# Mutating a nanobody against a DUF2190 protein

Our target was a DUF2190 domain-containing protein from Sphingomonadales: MQKKPILTLSVAAAEALTKNRFVSHDGSQTGAGEKAFGVAPYDVAAGEAAPLDVIGTTLLELGGTVTVGMGLKADASGRAVDHGGAGSLNARALQAGAIGDVVEAILIP

We started from this nanobody, numbered sequentially along the chain: QVQLQESGGGSVQPGGSLTLSCAASGYDDDVLLEGWFRQAPGKENEGVAAILIGSGFKTYADSVKGRFTISRDNAKDTVYLRMNSLKPEDTAIYYCASEVLDEEELKLDEYWGQGTQVTVSS

Plausible as they may seem, all the structures and binding effects here were computed, never measured.

## Design 1: G54->R

We began in the binder's CDR2, where G54 made a backbone hydrogen bond with target P109. Variant G54->R was predicted to enhance affinity and became the reference.

The arginine packed against target I108, while binder E99 picked up target I55. That added packing apparently outweighed a like charge near target K35 and the loss of backbone pairing between P109 and binder positions 54 and 55.

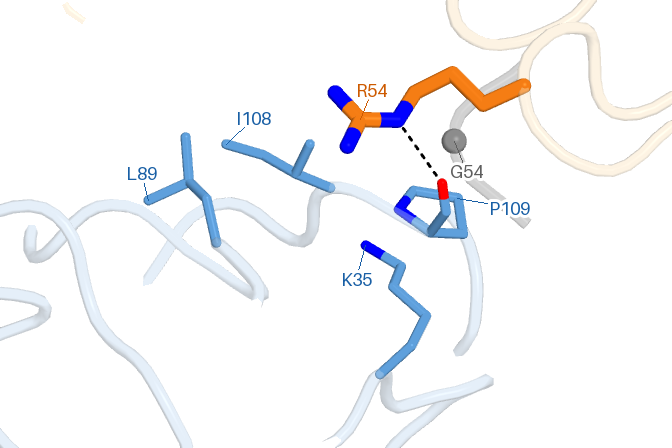
G54->R beside target K35, I108 and P109, with the old side chain gray, the new one orange and the target blue. Dashes in these pictures mark polar contacts in a single prediction; the discussion ignores those that don't recur across predictions.

## Design 2: L52->Y + L101->Y

Next came two binder leucines: L52 in CDR2 lay against target F37, V54, I55 and P109, and L101 in CDR3 against target I106 and I108. The prediction was a large setback.

No reliable pose emerged. Either tyrosine may have been too bulky for its hydrophobic patch.

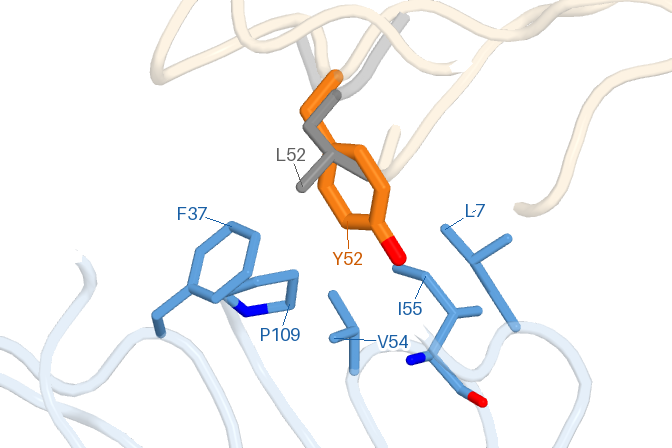
L52->Y laid onto the earlier pose, near target F37, V54, I55 and P109.

## Design 3: F57->R + L106->D

Binder F57, in CDR2, rested on target L9, H25 and F37, while binder L106, in CDR3, touched target G69. Predicted binding fell sharply.

The model could not place this binder confidently. Both mutations put charge where nonpolar groups had packed, and burying charge is usually costly.

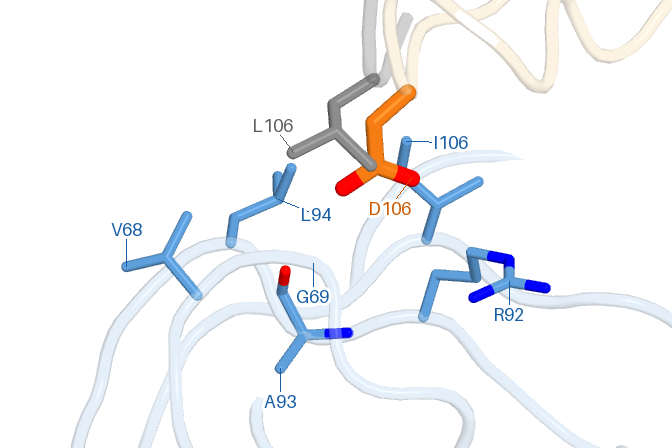
L106->D laid onto the earlier pose, near target G69, R92 and L94.

## Design 4: L52->F + F57->R

Here both mutations fell in CDR2, at the leucine and phenylalanine that shared target F37. Our model suggested that the pair severely hindered recognition.

The pose was uncertain. Phenylalanine kept position 52 hydrophobic, so the trouble could have been its shape, the arginine at 57, or both.

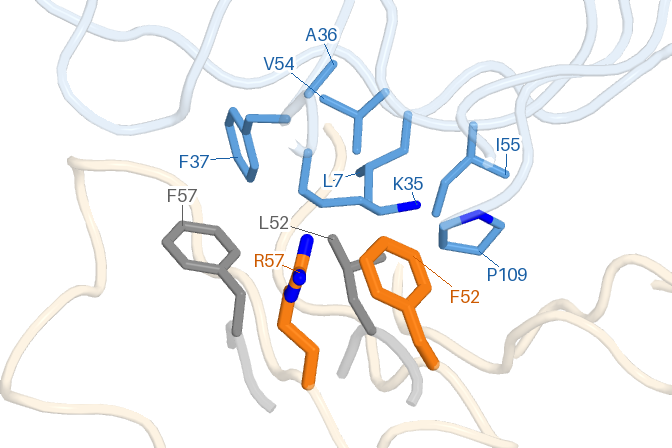
L52->F + F57->R with target F37, V54, I55 and P109.

## Design 5: E103->Q + L108->D

Over in CDR3, binder E103 formed a salt bridge with target R92, and binder L108 packed on target G56 and I106. Predicted affinity dropped far below the reference.

We had no dependable pose to inspect. Glutamine cannot make a salt bridge, and aspartate probably suited the nonpolar surface poorly.

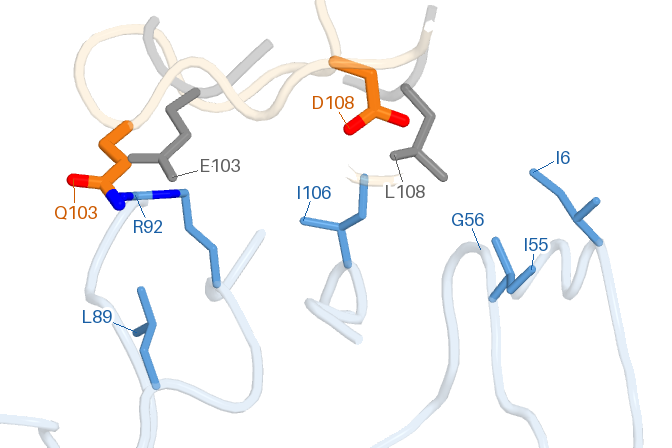
E103->Q + L108->D with target G56, R92 and I106.

## Design 6: L33->I + L101->W

Binder L33, in CDR1, touched target I55, and L101 covered target I106 and I108. This variant was predicted to lower affinity greatly.

No convincing complex formed. Tryptophan's bulk was the natural suspect, though isoleucine's different branching could also have mattered.

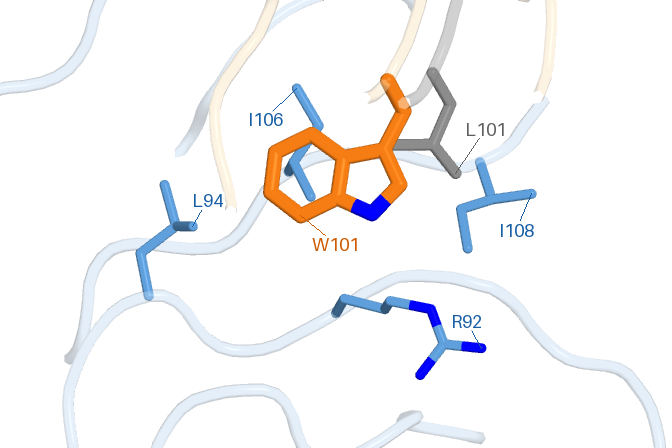
L101->W with target R92, L94, I106 and I108.

## Design 7: F57->R + L108->V

This design replaced the binder's ring on target L9, H25 and F37 and shortened its leucine on target G56 and I106. The computed verdict was a major setback.

The pose was again unreliable. Arginine at 57 had now fared badly with three different partners, which cast suspicion on it without isolating it.

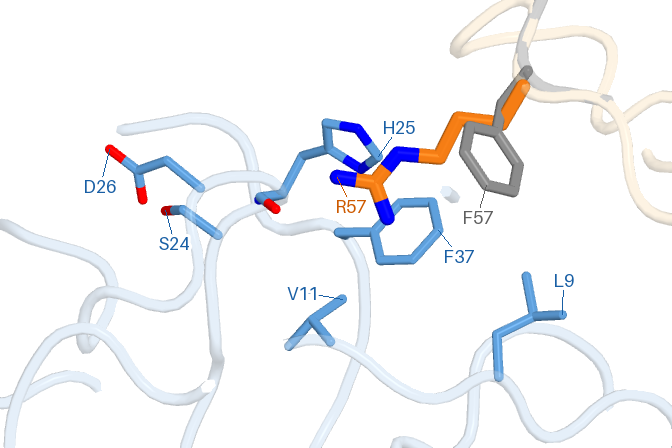
F57->R laid onto the earlier pose, near target L9, H25 and F37.

## Design 8: S55->I + K107->R

Now consider two binder residues on the margins: S55 in CDR2 had no steady contact, and K107 in CDR3 only grazed target I106. Predicted binding improved, and both mutations entered the reference.

The isoleucine packed on target F37, while the arginine remained peripheral. The new hydrophobic contact was the likelier explanation, although neither mutation was tested alone.

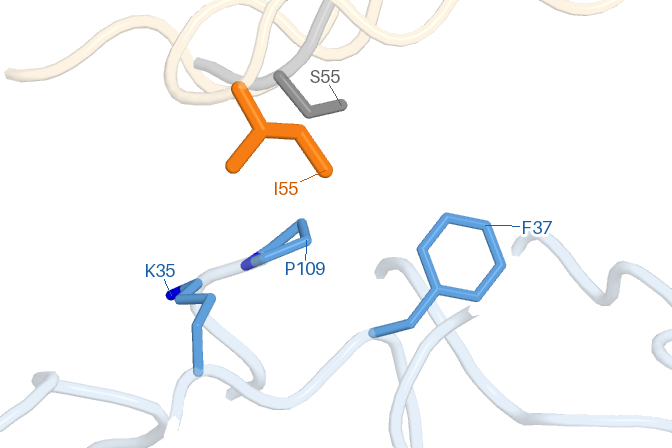
S55->I with target K35, F37 and P109.

## Design 9: F57->N + E110->D

Binder F57 still sat on target L9, H25 and F37, whereas E110 in CDR3 had no lasting contact. Our model suggested that these mutations strongly hindered recognition.

The asparagine hydrogen-bonded to H25, and the aspartate just brushed target I6. A hydrogen bond was apparently poor compensation for the ring's broad packing.

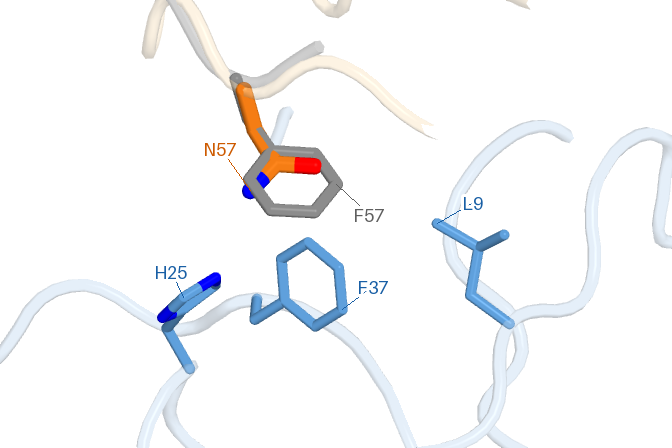
F57->N with target L9, H25 and F37.

## Design 10: T59->I + E103->W

Binder T59, in CDR2, touched target L9, and E103 paired with target R92. Relative to the reference, computed affinity decreased steeply.

Both replacements still packed on those partners, but the salt bridge vanished and binder L52 lost target V54. This hinted that R92 needed an opposite charge as well as contact.

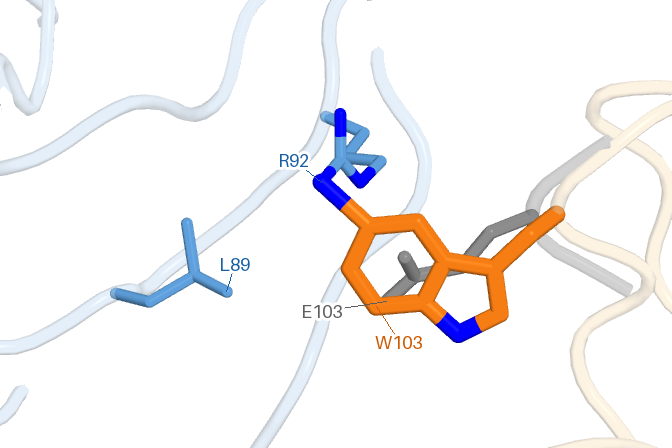
E103->W with target L89 and R92.

## Design 11: I55->L + L101->N

The binder's recently acquired I55 lay on target F37, and its L101 on target I106 and I108. The variant was predicted to be strongly affinity-lowering.

The model settled on no clear pose. A polar asparagine facing those isoleucines seemed a likelier cause than the conservative swap at 55.

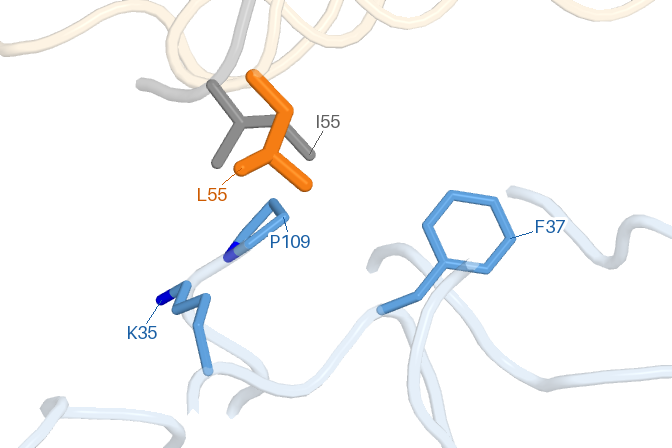
I55->L with target K35, F37 and P109.

## Design 12: F57->W + E110->Y

What about larger rings, replacing binder F57 on target L9, H25 and F37, and binder E110, which touched nothing steadily? The predicted result was a severe setback.

No trustworthy pose appeared. Tryptophan may have overfilled the site, though the tyrosine could have contributed.

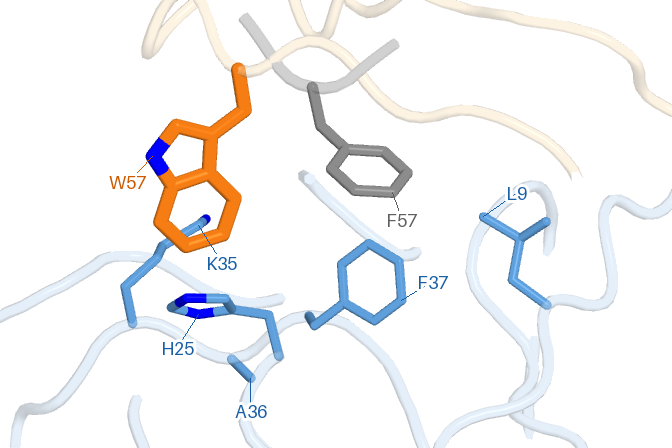
F57->W with target L9, H25 and F37.

## Design 13: L33->M + E99->Y

Binder L33 in CDR1 and E99 in CDR3 both leaned on target I55. Predicted binding improved, and we carried both mutations into the reference.

Methionine kept that contact and also reached target L7, while tyrosine packed on target I6. Covering more of this hydrophobic strand plausibly made up for binder L108 leaving target I106.

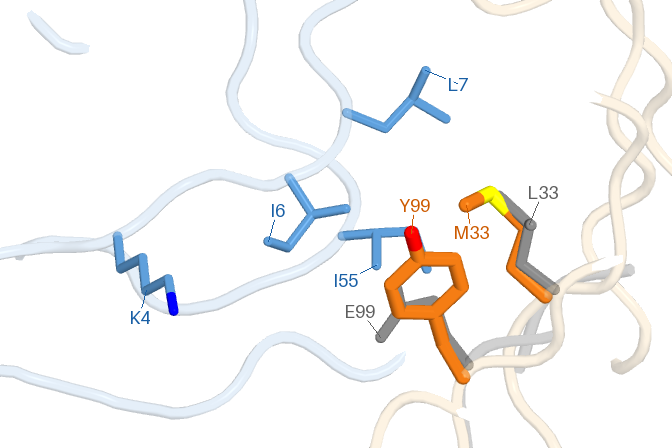
L33->M + E99->Y with target I6, L7 and I55.

## Design 14: Y99->T + L106->Y

In this reference, binder Y99 touched target I6, and binder L106 touched target G69 and R92. Our model suggested that the two mutations hindered recognition.

Threonine packed on target I55 instead of I6, the new tyrosine kept leucine's partners, and binder L108 regained target I106. Losing I6 may have been the cost, but the ring at 106 was also a candidate.

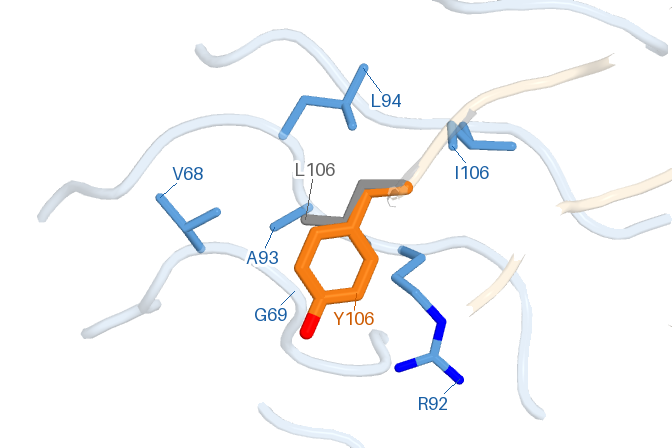
L106->Y with target G69, R92 and L94.

## Design 15: R54->S + L106->Y

Binder R54, close to target K35, now packed on target I108 and hydrogen-bonded to the backbone of P109. Binder L106 lay on target G69 and R92. With both replaced, predicted affinity decreased.

Serine only skimmed P109, while tyrosine added target V68. That extra contact apparently could not replace the arginine's reach.

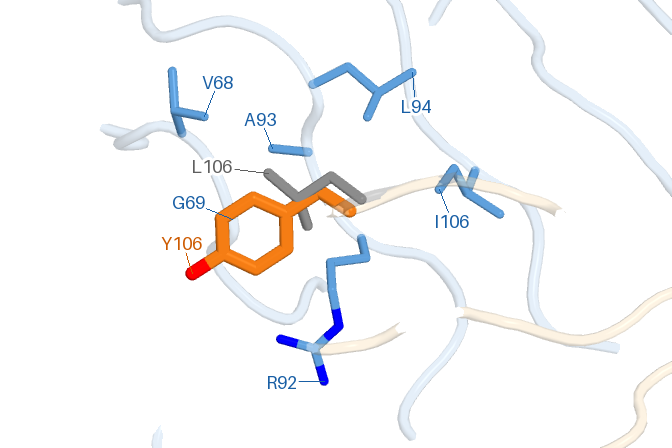
L106->Y with target V68, G69 and R92.

## Design 16: L52->K + L106->F

Binder L52 nestled against target V54, I55 and P109, and binder L106 against target G69 and R92. This variant was predicted to lower affinity drastically.

The complex could not be modelled with confidence. Since a ring at 106 had previously allowed a pose, a lysine charge in the hydrophobic patch looked the likelier problem.

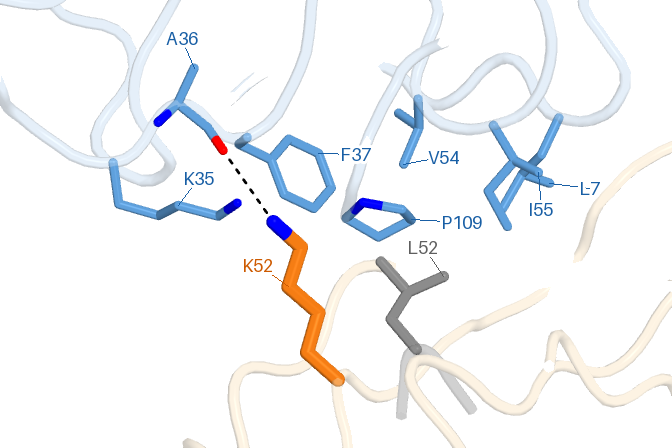
L52->K with target F37, V54, I55 and P109.

## Design 17: L101->I

This time binder L101, on target I106 and I108, changed alone. The prediction was an essentially neutral change, so the reference stood.

Isoleucine kept the same contacts. Set beside the earlier tyrosine, tryptophan and asparagine designs, this suggested a preference for a medium aliphatic side chain.

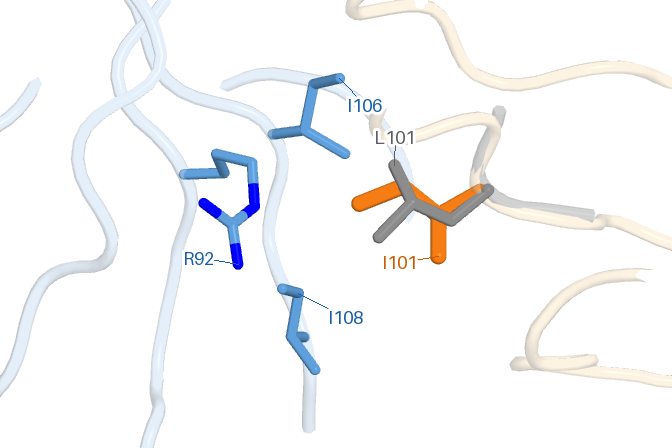
L101->I with target R92, I106 and I108.

## Design 18: F57->Y

Here a hydroxyl was added to the binder's ring on target L9, H25 and F37. Predicted binding was about unchanged, and we kept the reference.

Tyrosine preserved that packing, suggesting that the six-membered ring mattered and the hydroxyl added little.

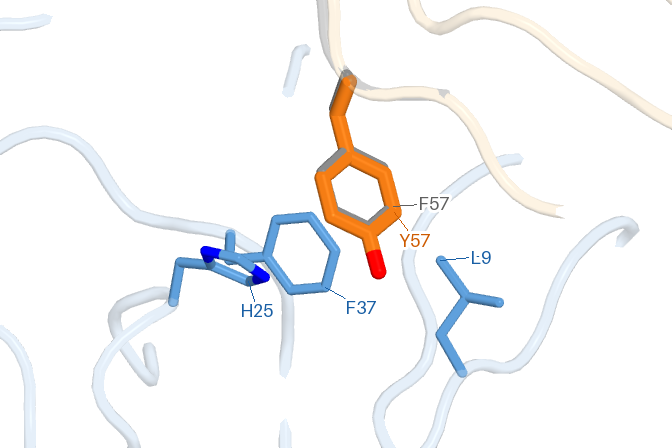
F57->Y with target L9, H25 and F37.

## What the predictions favored

Design 13 was the best overall, with a confidently modelled interface and predicted binding far better than at the start. It carried L33->M + G54->R + S55->I + E99->Y + K107->R.

Its sequence was: QVQLQESGGGSVQPGGSLTLSCAASGYDDDVLMEGWFRQAPGKENEGVAAILIRIGFKTYADSVKGRFTISRDNAKDTVYLRMNSLKPEDTAIYYCASYVLDEEELRLDEYWGQGTQVTVSS

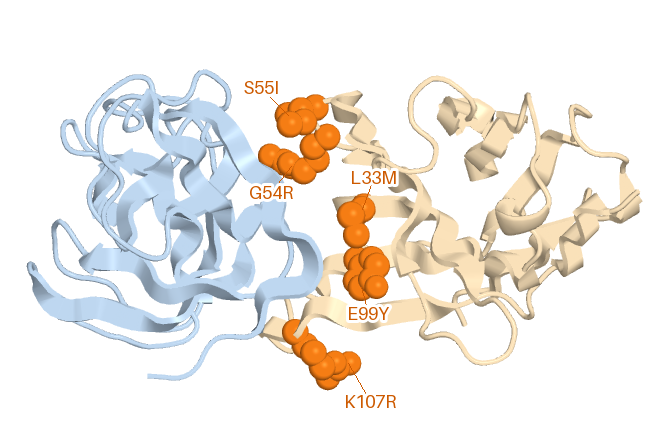
The final complex, with the target pale blue, the binder pale orange and the side chains that differ from the start as orange spheres.

So what did this target want? The predictions favored a largely hydrophobic binder face with closely matched shapes: leucine at 52 against target V54, I55 and P109, phenylalanine or tyrosine at 57 against target L9, H25 and F37, and leucine or isoleucine at 101 against target I106 and I108. Target R92 was best served by glutamate at 103, with leucine at 106 alongside.

Around that core, the favored designs extended their packing, with arginine at 54 on target I108, isoleucine at 55 on target F37, methionine at 33 on target L7 and tyrosine at 99 on target I6. Only the arginine's predicted gain was isolated.

The warnings all came from paired mutations, so they remained inferences. The predictions argued against charges or small polar groups on the hydrophobic patches, rings at 52, 101 or 106, tryptophan at 57, and giving up the salt bridge to target R92.